# A nanobody against a Sphingobium S4 domain protein

The target is an RNA-binding S4 domain-containing protein from Sphingobium. The nanobody's site on it is a patch of beta strands, together with a neighbouring loop and the C-terminal tail.

Target sequence: MADSAPAGNHGPSLRIDKFLWFARLAKSRSMAQKMAEDGHIRLNGRRIERAHSPVRAGDLITFPHPSGVRVVRVVQLPGRRGPAPEAQTCYEELKLGN

Starting nanobody: ELQLVESGGGLVQAGGSLTVSCAASGRTPDIIAMAWSRQAPGKERELVAGIDAGGGTFYADTVKGRFTISRDNAKNTLYLQMNSLKPEDTAMYYCAAIDYSRRRGLILEPYWGQGTQVTVSG

The two are predicted to dock like this:
Amino acid sequence: MADSAPAGNHGPSLRIDKFLWFARLAKSRSMAQKMAEDGHIRLNGRRIERAHSPVRAGDLITFPHPSGVRVVRVVQLPGRRGPAPEAQTCYEELKLGN
Amino acid sequence: ELQLVESGGGLVQAGGSLTVSCAASGRTPDIIAMAWSRQAPGKERELVAGIDAGGGTFYADTVKGRFTISRDNAKNTLYLQMNSLKPEDTAMYYCAAIDYSRRRGLILEPYWGQGTQVTVSG
């Protein structure tokens, strides 16, 4: 479906709940789902409320963390929740706090 | 090289409004985002609001609905309109700009301005 999707859905994507879980930005998929459904996540500046919102390389994700808000740019989409070094290749963090 | 200069800080009563500005100068054509962060006494610096190269904005939950970030590309100036100010908003407000020239491993380190003090009393 992604290859034949209308404008705005071009290229490969991953659900935000899976992205956060696979990239080790959330400790569990249910945690990632709750963050999204509670309206705590912004994707390219838009607040999202659905755990299945699509994420693509190049996107900016803003989400809560105990030390404040974190902002990451998606580098590549993970296919699994791998070890931490693999997960860290999936994003770059904008160090706008601490 | 890129230079960021904040202005517009000051003392304001609780419930009041204030706009802070950040003038950007120098060369860095690949800015991917600009932001305002703040640091209150005894606290770590925290993100307040940001705007990406495509115009998408993002906000800390503590300021959402009260603060508006915007950019004037013609004047190369970043703004933060702060409404309904609270004593908790008292902090030094720093302008940040991010490009790939300051990448350190997985971290994109910002260029920072010197800050402008905002003090909310009452």

The target's strands contribute Leu60, Thr62, Val69, Val71, Arg73 and Tyr91 through Leu94. Its loop adds Arg42, Asn44 and Gly45, and its tail runs from Lys95 to Asn98. Numbering is sequential along each chain and follows no antibody scheme.

Nothing here is measured in a lab: the structures are predicted, and each effect is judged from a model's rating of the interface. Each variant is built on the current lead, initially the starting nanobody, and compared with it.

## CDR3 along the target's strands

Problem: What happens on changing tyrosine 100 to leucine, in the binder's CDR3 loop?

Solution: The variant ranks about the same, and tyrosine stays. Tyr100 lies against target Arg73 and hydrogen bonds to it. With leucine the nanobody docks differently, and the new side chain only grazes target Gly45, Thr62 and Val71. Tyrosine seems dispensable, though the altered pose complicates the comparison.

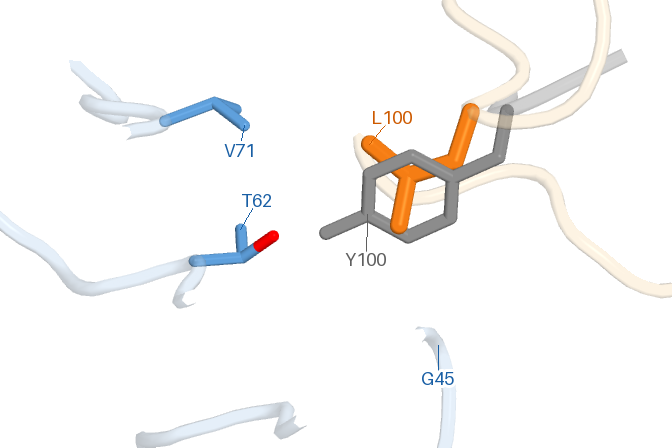
Tyrosine 100 to leucine, with the old binder overlaid on the new pose, the old side chain in gray, the new in orange, and target Gly45, Thr62 and Val71 in blue. Only one of the repeated predictions is pictured each time, with dashes for its possible hydrogen bonds; the text counts only contacts that most of the models share.

Problem: How does isoleucine 98 to valine, also in CDR3, fare?

Solution: It is predicted to boost binding and becomes the current lead. Isoleucine touches target Leu94 and Leu96, while valine, one carbon smaller, keeps only Leu94. The smaller branched side chain may let the surrounding surfaces settle together more comfortably.

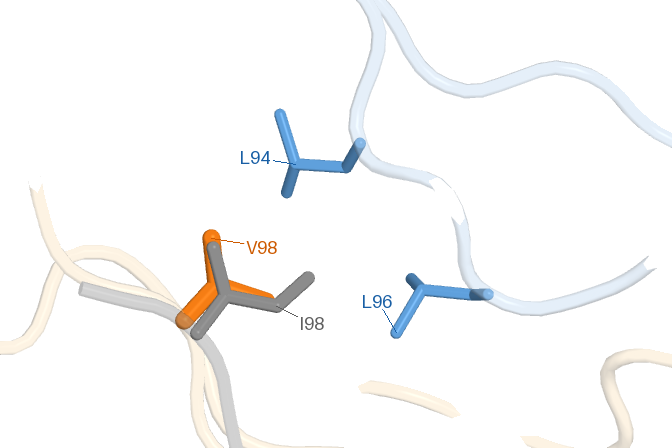
Isoleucine 98 to valine, beside target Leu94 and Leu96.

Problem: What does arginine 103 to lysine do in CDR3?

Solution: Predicted binding is essentially unchanged, so arginine remains. Both side chains rest against target Glu92 and form a salt bridge with it, which suggests that either long, positive residue serves here.

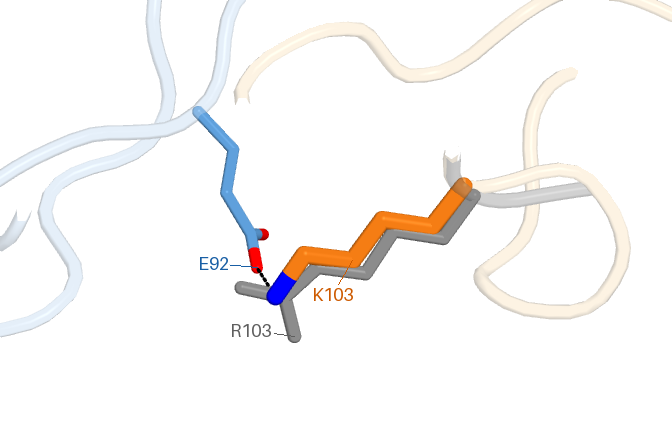
Arginine 103 to lysine, with target Glu92.

Problem: What follows from swapping CDR3 leucine 106 to glycine?

Solution: The variant ranks higher, and glycine is carried forward. Leucine's contact with target Gln88 disappears, but the backbone hydrogen bond to the main chain of target Glu93 survives. That bond needs no side chain, and glycine's flexibility may let the loop form it with less strain.

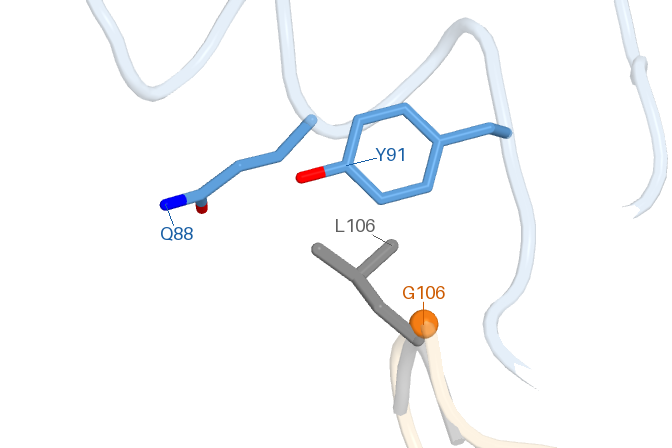
Leucine 106 to glycine, near target Gln88 and Tyr91.

## CDR2 and CDR3 across the site

Problem: What if phenylalanine 58 to glutamine in CDR2 is paired with glycine 106 to lysine in CDR3?

Solution: This variant is far less likely to bind, by the model, and is dropped. Phe58 covers target Leu60, Thr62 and Val71, a largely nonpolar patch, whereas glutamine reaches only Thr62, adding a hydrogen bond there. Lys106 keeps the backbone bond to target Glu93 and touches Gln88, and binder Val98 gains contact with target Leu96. Losing either the aromatic cover or glycine's flexibility could explain the fall.

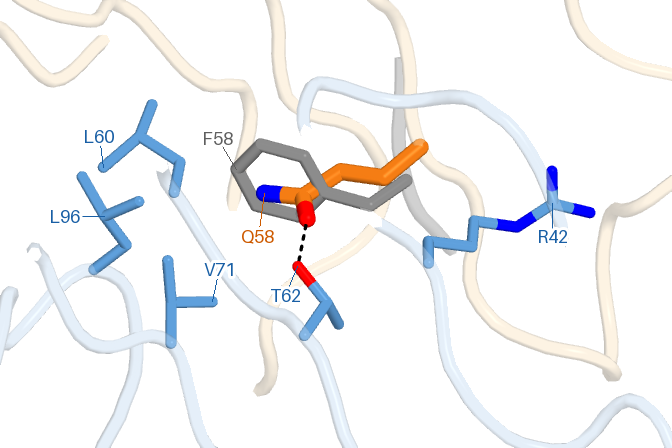
Phenylalanine 58 to glutamine, among target Arg42, Leu60, Thr62, Val71 and Leu96.

Problem: How does the design respond to arginine 103 to threonine in CDR3?

Solution: It ranks far lower, and arginine stays. Arg103 pairs with target Glu92, but with threonine the model cannot place the nanobody reliably. Since lysine is tolerated, the likely cause is that short, neutral threonine lacks the reach and charge for a salt bridge.

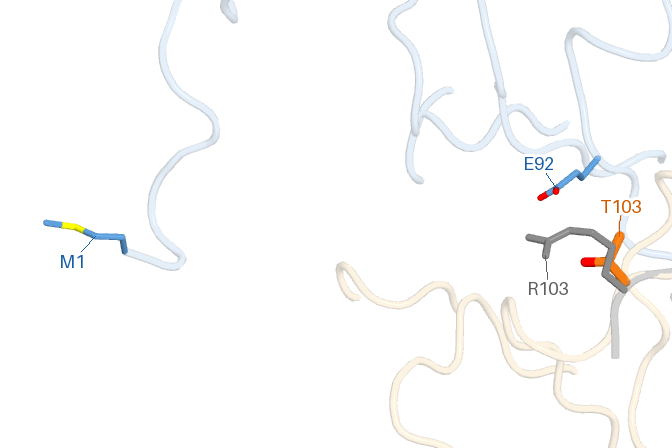
Arginine 103 to threonine, with target Met1 and Glu92.

Problem: What comes of two CDR3 swaps, alanine 96 to leucine and isoleucine 107 to alanine?

Solution: They are predicted to diminish binding greatly, and neither is kept. In the current lead, binder Ala96 just brushes target Leu96, and binder Ile107 leans on target Lys95. The variant has no dependable docking to inspect. Leucine may crowd a tight space, alanine may remove useful packing, or both.

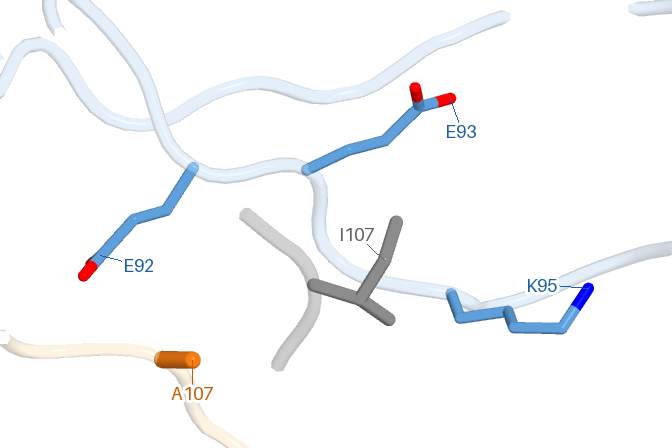
Isoleucine 107 to alanine, overlaid on the earlier design's pose, with target Glu92, Glu93 and Lys95.

Problem: Where does glycine 56 to tyrosine in CDR2, combined with valine 98 to isoleucine in CDR3, rank?

Solution: It ranks far lower and is set aside. Gly56 only skims target Asn44 and Gly45, while tyrosine presses against Asn44. Ile98 again reaches target Leu96 as well as Leu94. Elsewhere, binder Phe58 gains target Leu96, and binder Leu108 loses target Leu94. Isoleucine has already ranked below valine, so it may contribute, but the tyrosine's share is unknown.

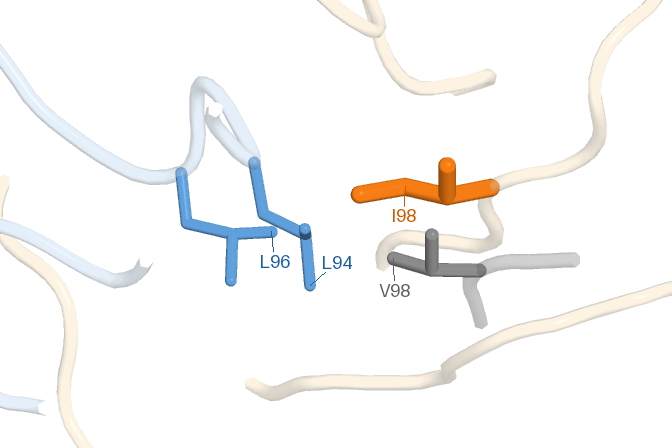
Valine 98 to isoleucine, beside target Leu94 and Leu96.

## CDR3 and the target's C-terminal stretch

Problem: What is the effect of isoleucine 107 to glutamine in CDR3?

Solution: The variant is less likely to bind, by the model, so isoleucine stays. Both residues lie against target Lys95, and the contacts alone do not explain the difference. A nonpolar side chain may be the better partner for lysine's hydrocarbon stem.

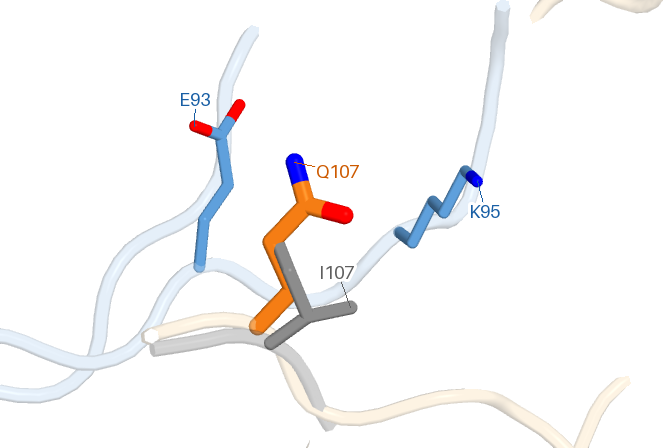
Isoleucine 107 to glutamine, with target Glu93 and Lys95.

Problem: What about proline 110 to threonine, near the end of CDR3?

Solution: The swap is predicted to diminish binding sharply and is discarded. Pro110 sits against target Lys95, while the threonine variant finds no convincing position on the target. Proline's ring restricts the backbone, so it may shape the loop as well as supply a contact.

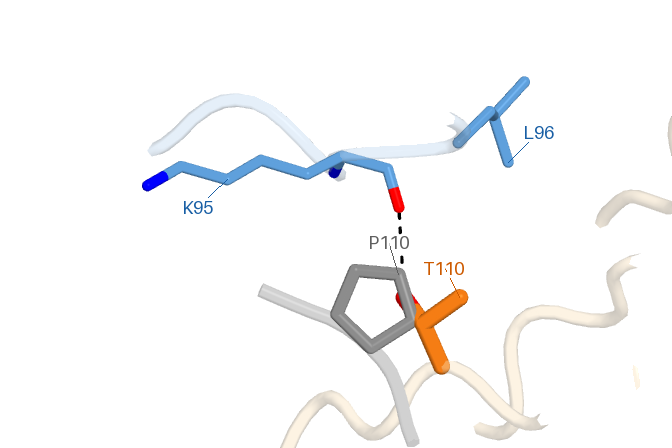
Proline 110 to threonine, near target Lys95 and Leu96.

Problem: How does proline 110 to leucine compare with the current lead?

Solution: It ranks far lower, and proline is retained. Leucine could in principle offer target Lys95 a nonpolar surface, as proline does, yet the predicted complex is unreliable. Hydrophobicity alone appears not to replace the ring.

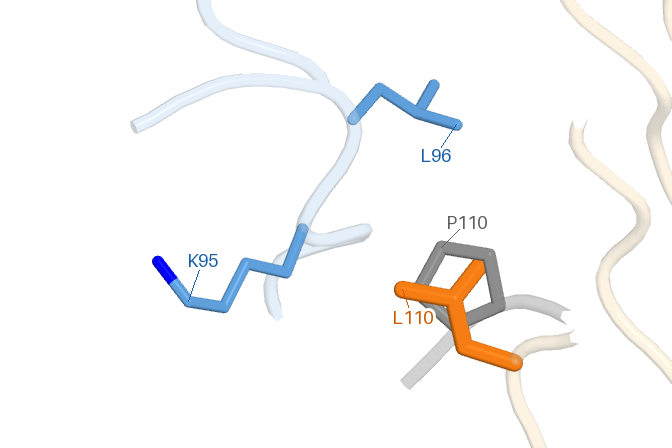
Proline 110 to leucine, superimposed on the earlier design's pose, with target Lys95 and Leu96.

Problem: What do tyrosine 100 to glutamine and leucine 108 to tyrosine do together in CDR3?

Solution: They make the nanobody much less likely to bind, by the model, and both are dropped. Gln100 loses the hydrogen bond to target Arg73 and scarcely reaches it. Tyr108 preserves leucine's contacts with target Glu92 and Leu94 and its backbone bonds to Glu93 and Lys95. It also hydrogen bonds to Glu92, and binder Glu109 gains a salt bridge to target Lys95. The cost may lie in the weakened Arg73 contact or the bulkier ring at 108.

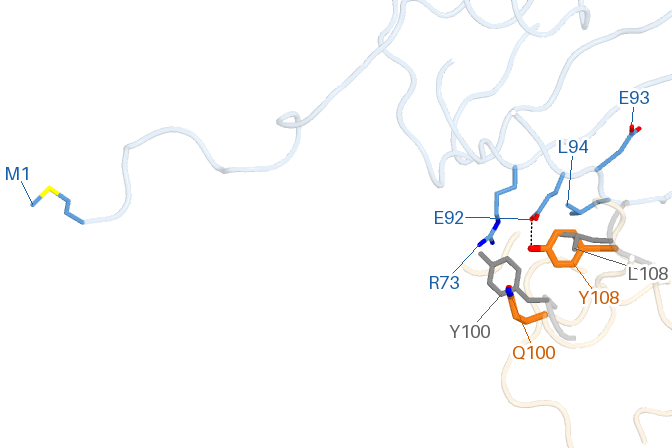
Leucine 108 to tyrosine and tyrosine 100 to glutamine, with target Arg73, Glu92, Glu93 and Leu94.

Problem: What results from glycine 106 to proline with leucine 108 to tryptophan, both in CDR3?

Solution: The pair ranks far lower and is not adopted. The backbone bonds to target Glu93 and Lys95 persist, and tryptophan still meets target Glu92 and Leu94, adding a hydrogen bond to Glu92. These contacts do not account for the drop. Proline may stiffen a flexible point, or tryptophan may be too large.

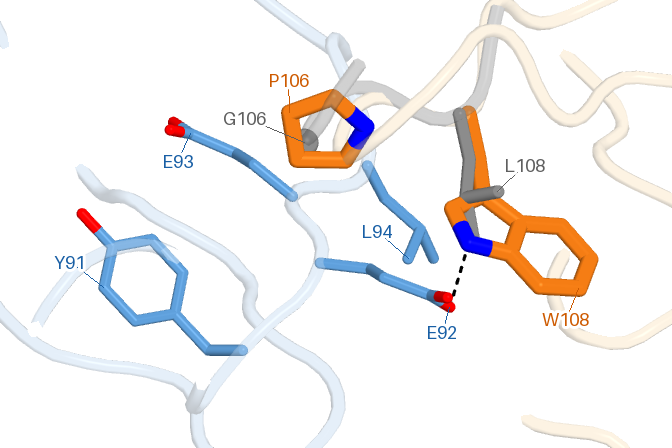
Leucine 108 to tryptophan and glycine 106 to proline, along target Tyr91, Glu92, Glu93 and Leu94.

Problem: How does alanine 96 to aspartate, at the base of CDR3, turn out?

Solution: It is predicted to diminish binding severely, so alanine stays. In place of alanine's light touch on target Leu96, aspartate hydrogen bonds to the backbone of target Gly97, and the pose shifts. Binder Ser37 loses its bond to the backbone of target Leu96. Binder Glu44 loses its contact with target Asn98, and binder Arg45 its backbone bond to that residue. A charged group here seems to dislodge the tail from the framework.

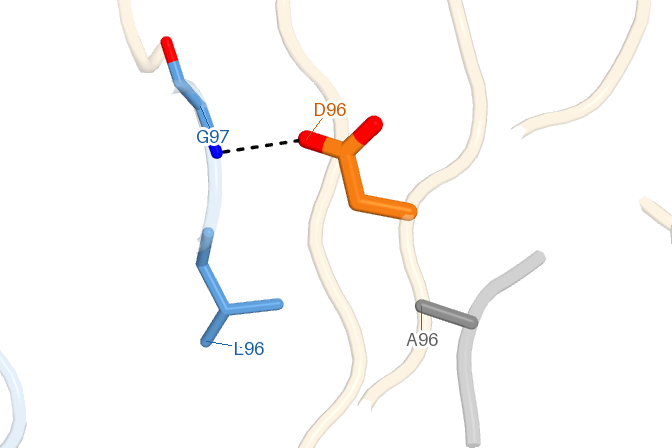
Binder alanine 96 to aspartate, beside target Leu96 and Gly97.

## The target's Asn44 loop, strands and tail

Problem: What happens with aspartate 52 to threonine in CDR2 plus tyrosine 100 to threonine in CDR3?

Solution: The variant is more likely to bind, by the model, and becomes the current lead. Asp52 makes only glancing contact with target Asn44, Gly45 and Leu60, whereas threonine settles against Asn44 and Leu60. Thr100 still touches target Arg73, without the hydrogen bond. Binder Arg103 loses its close packing with target Glu92 but keeps the salt bridge. A neutral, methyl-bearing residue plausibly suits Leu60 better than a carboxylate, but neither swap is tested alone.

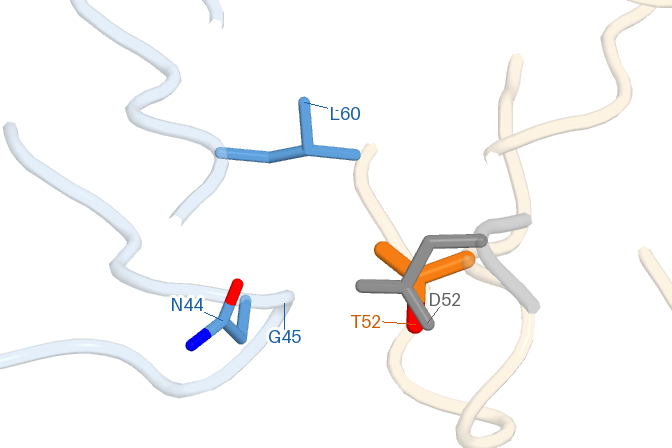
Aspartate 52 to threonine, with target Asn44, Gly45 and Leu60.

Problem: What does the model make of proline 110 to tryptophan in CDR3?

Solution: It ranks the variant far lower, and proline stays. With the large aromatic group replacing the compact ring that meets target Lys95, no trustworthy arrangement emerges. Threonine and leucine behave likewise, which points to a need for proline's particular geometry.

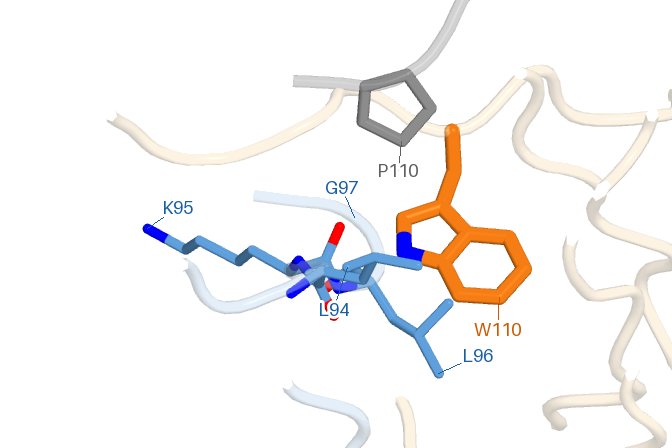
Proline 110 to tryptophan, near target Leu94, Lys95, Leu96 and Gly97.

Problem: How does glycine 56 to serine in CDR2 fare?

Solution: It is predicted to diminish binding by a wide margin, and glycine remains. Where glycine lightly touches target Asn44 and Gly45, serine hydrogen bonds to the Asn44 backbone, but binder Thr52 loses its contact with that residue. Any side chain here may disturb how CDR2 meets the loop, an idea that also fits the tyrosine variant.

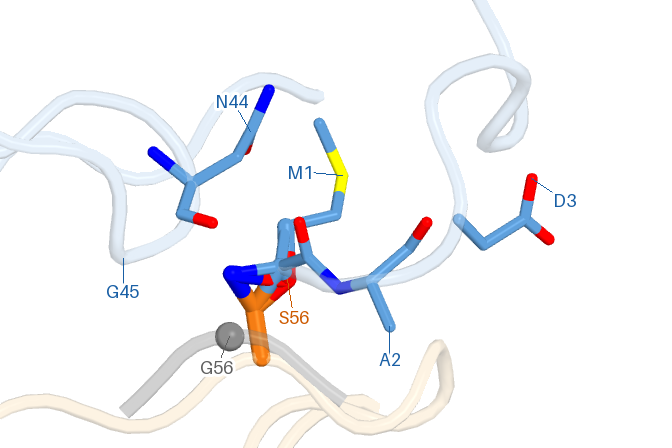
Glycine 56 to serine, with target Asn44, Gly45 and the N-terminal Met1, Ala2 and Asp3.

Problem: What is the outcome of arginine 103 to histidine together with proline 110 to glutamate in CDR3?

Solution: The variant is far less likely to bind, by the model, and is not kept. In the current lead, Arg103 bridges to target Glu92 despite the nearby positive charge of target Arg73, and Pro110 rests on target Lys95. The variant's placement is too uncertain to read. Histidine is shorter than arginine and mostly neutral, and glutamate lacks proline's ring, so either swap could be responsible.

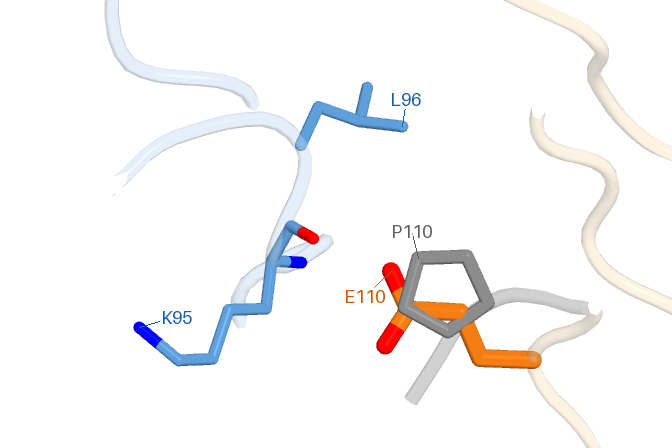
Proline 110 to glutamate, overlaid on the earlier design's pose, with target Lys95 and Leu96.

## The whole interface

The best design carries isoleucine 98 to valine, leucine 106 to glycine, aspartate 52 to threonine and tyrosine 100 to threonine. It ranks far higher than the start, and its interface is predicted with confidence.

Final nanobody: ELQLVESGGGLVQAGGSLTVSCAASGRTPDIIAMAWSRQAPGKERELVAGITAGGGTFYADTVKGRFTISRDNAKNTLYLQMNSLKPEDTAMYYCAAVDTSRRRGGILEPYWGQGTQVTVSG

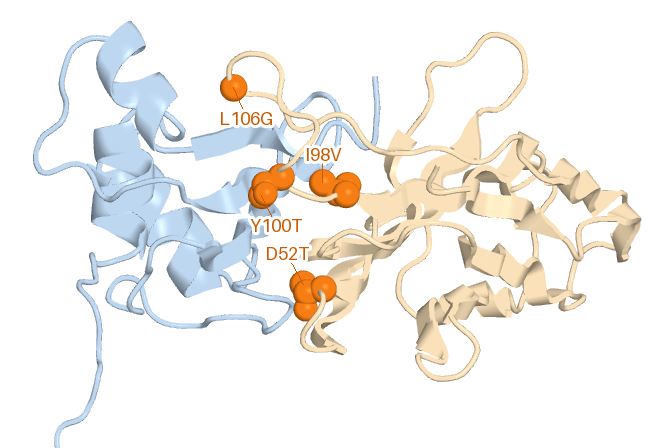
The final complex, with the target in pale blue, the binder in pale orange and the side chains that differ from the start as orange spheres.

The predictions favor a binder that holds the target from Glu92 to Asn98. Binder residues 106 and 108 pair backbone to backbone with this stretch. Binder Ala35, Leu47 and Trp112 surround target Leu96, while binder Ser37 and Arg45 hydrogen bond to the tail's main chain.

In CDR3, they favor a long, positive side chain at 103 for target Glu92, and isoleucine at 107 and especially proline at 110 for target Lys95. Small residues are preferred nearby: alanine at 96, valine at 98 and glycine at 106. Leucine at 108 looks worth keeping, although its aromatic replacements appear only in paired swaps. Position 100 does not seem to need an aromatic ring.

In CDR2, they favor glycine at 56 and, on evidence from paired swaps only, threonine at 52 by target Asn44 and Leu60 and phenylalanine at 58 over target Thr62 and Val71.

The changes to avoid, by the model, are replacing binder Pro110, putting a short, neutral residue at 103, placing an acid at 96, and accepting a new hydrogen bond at the expense of neighbouring contacts.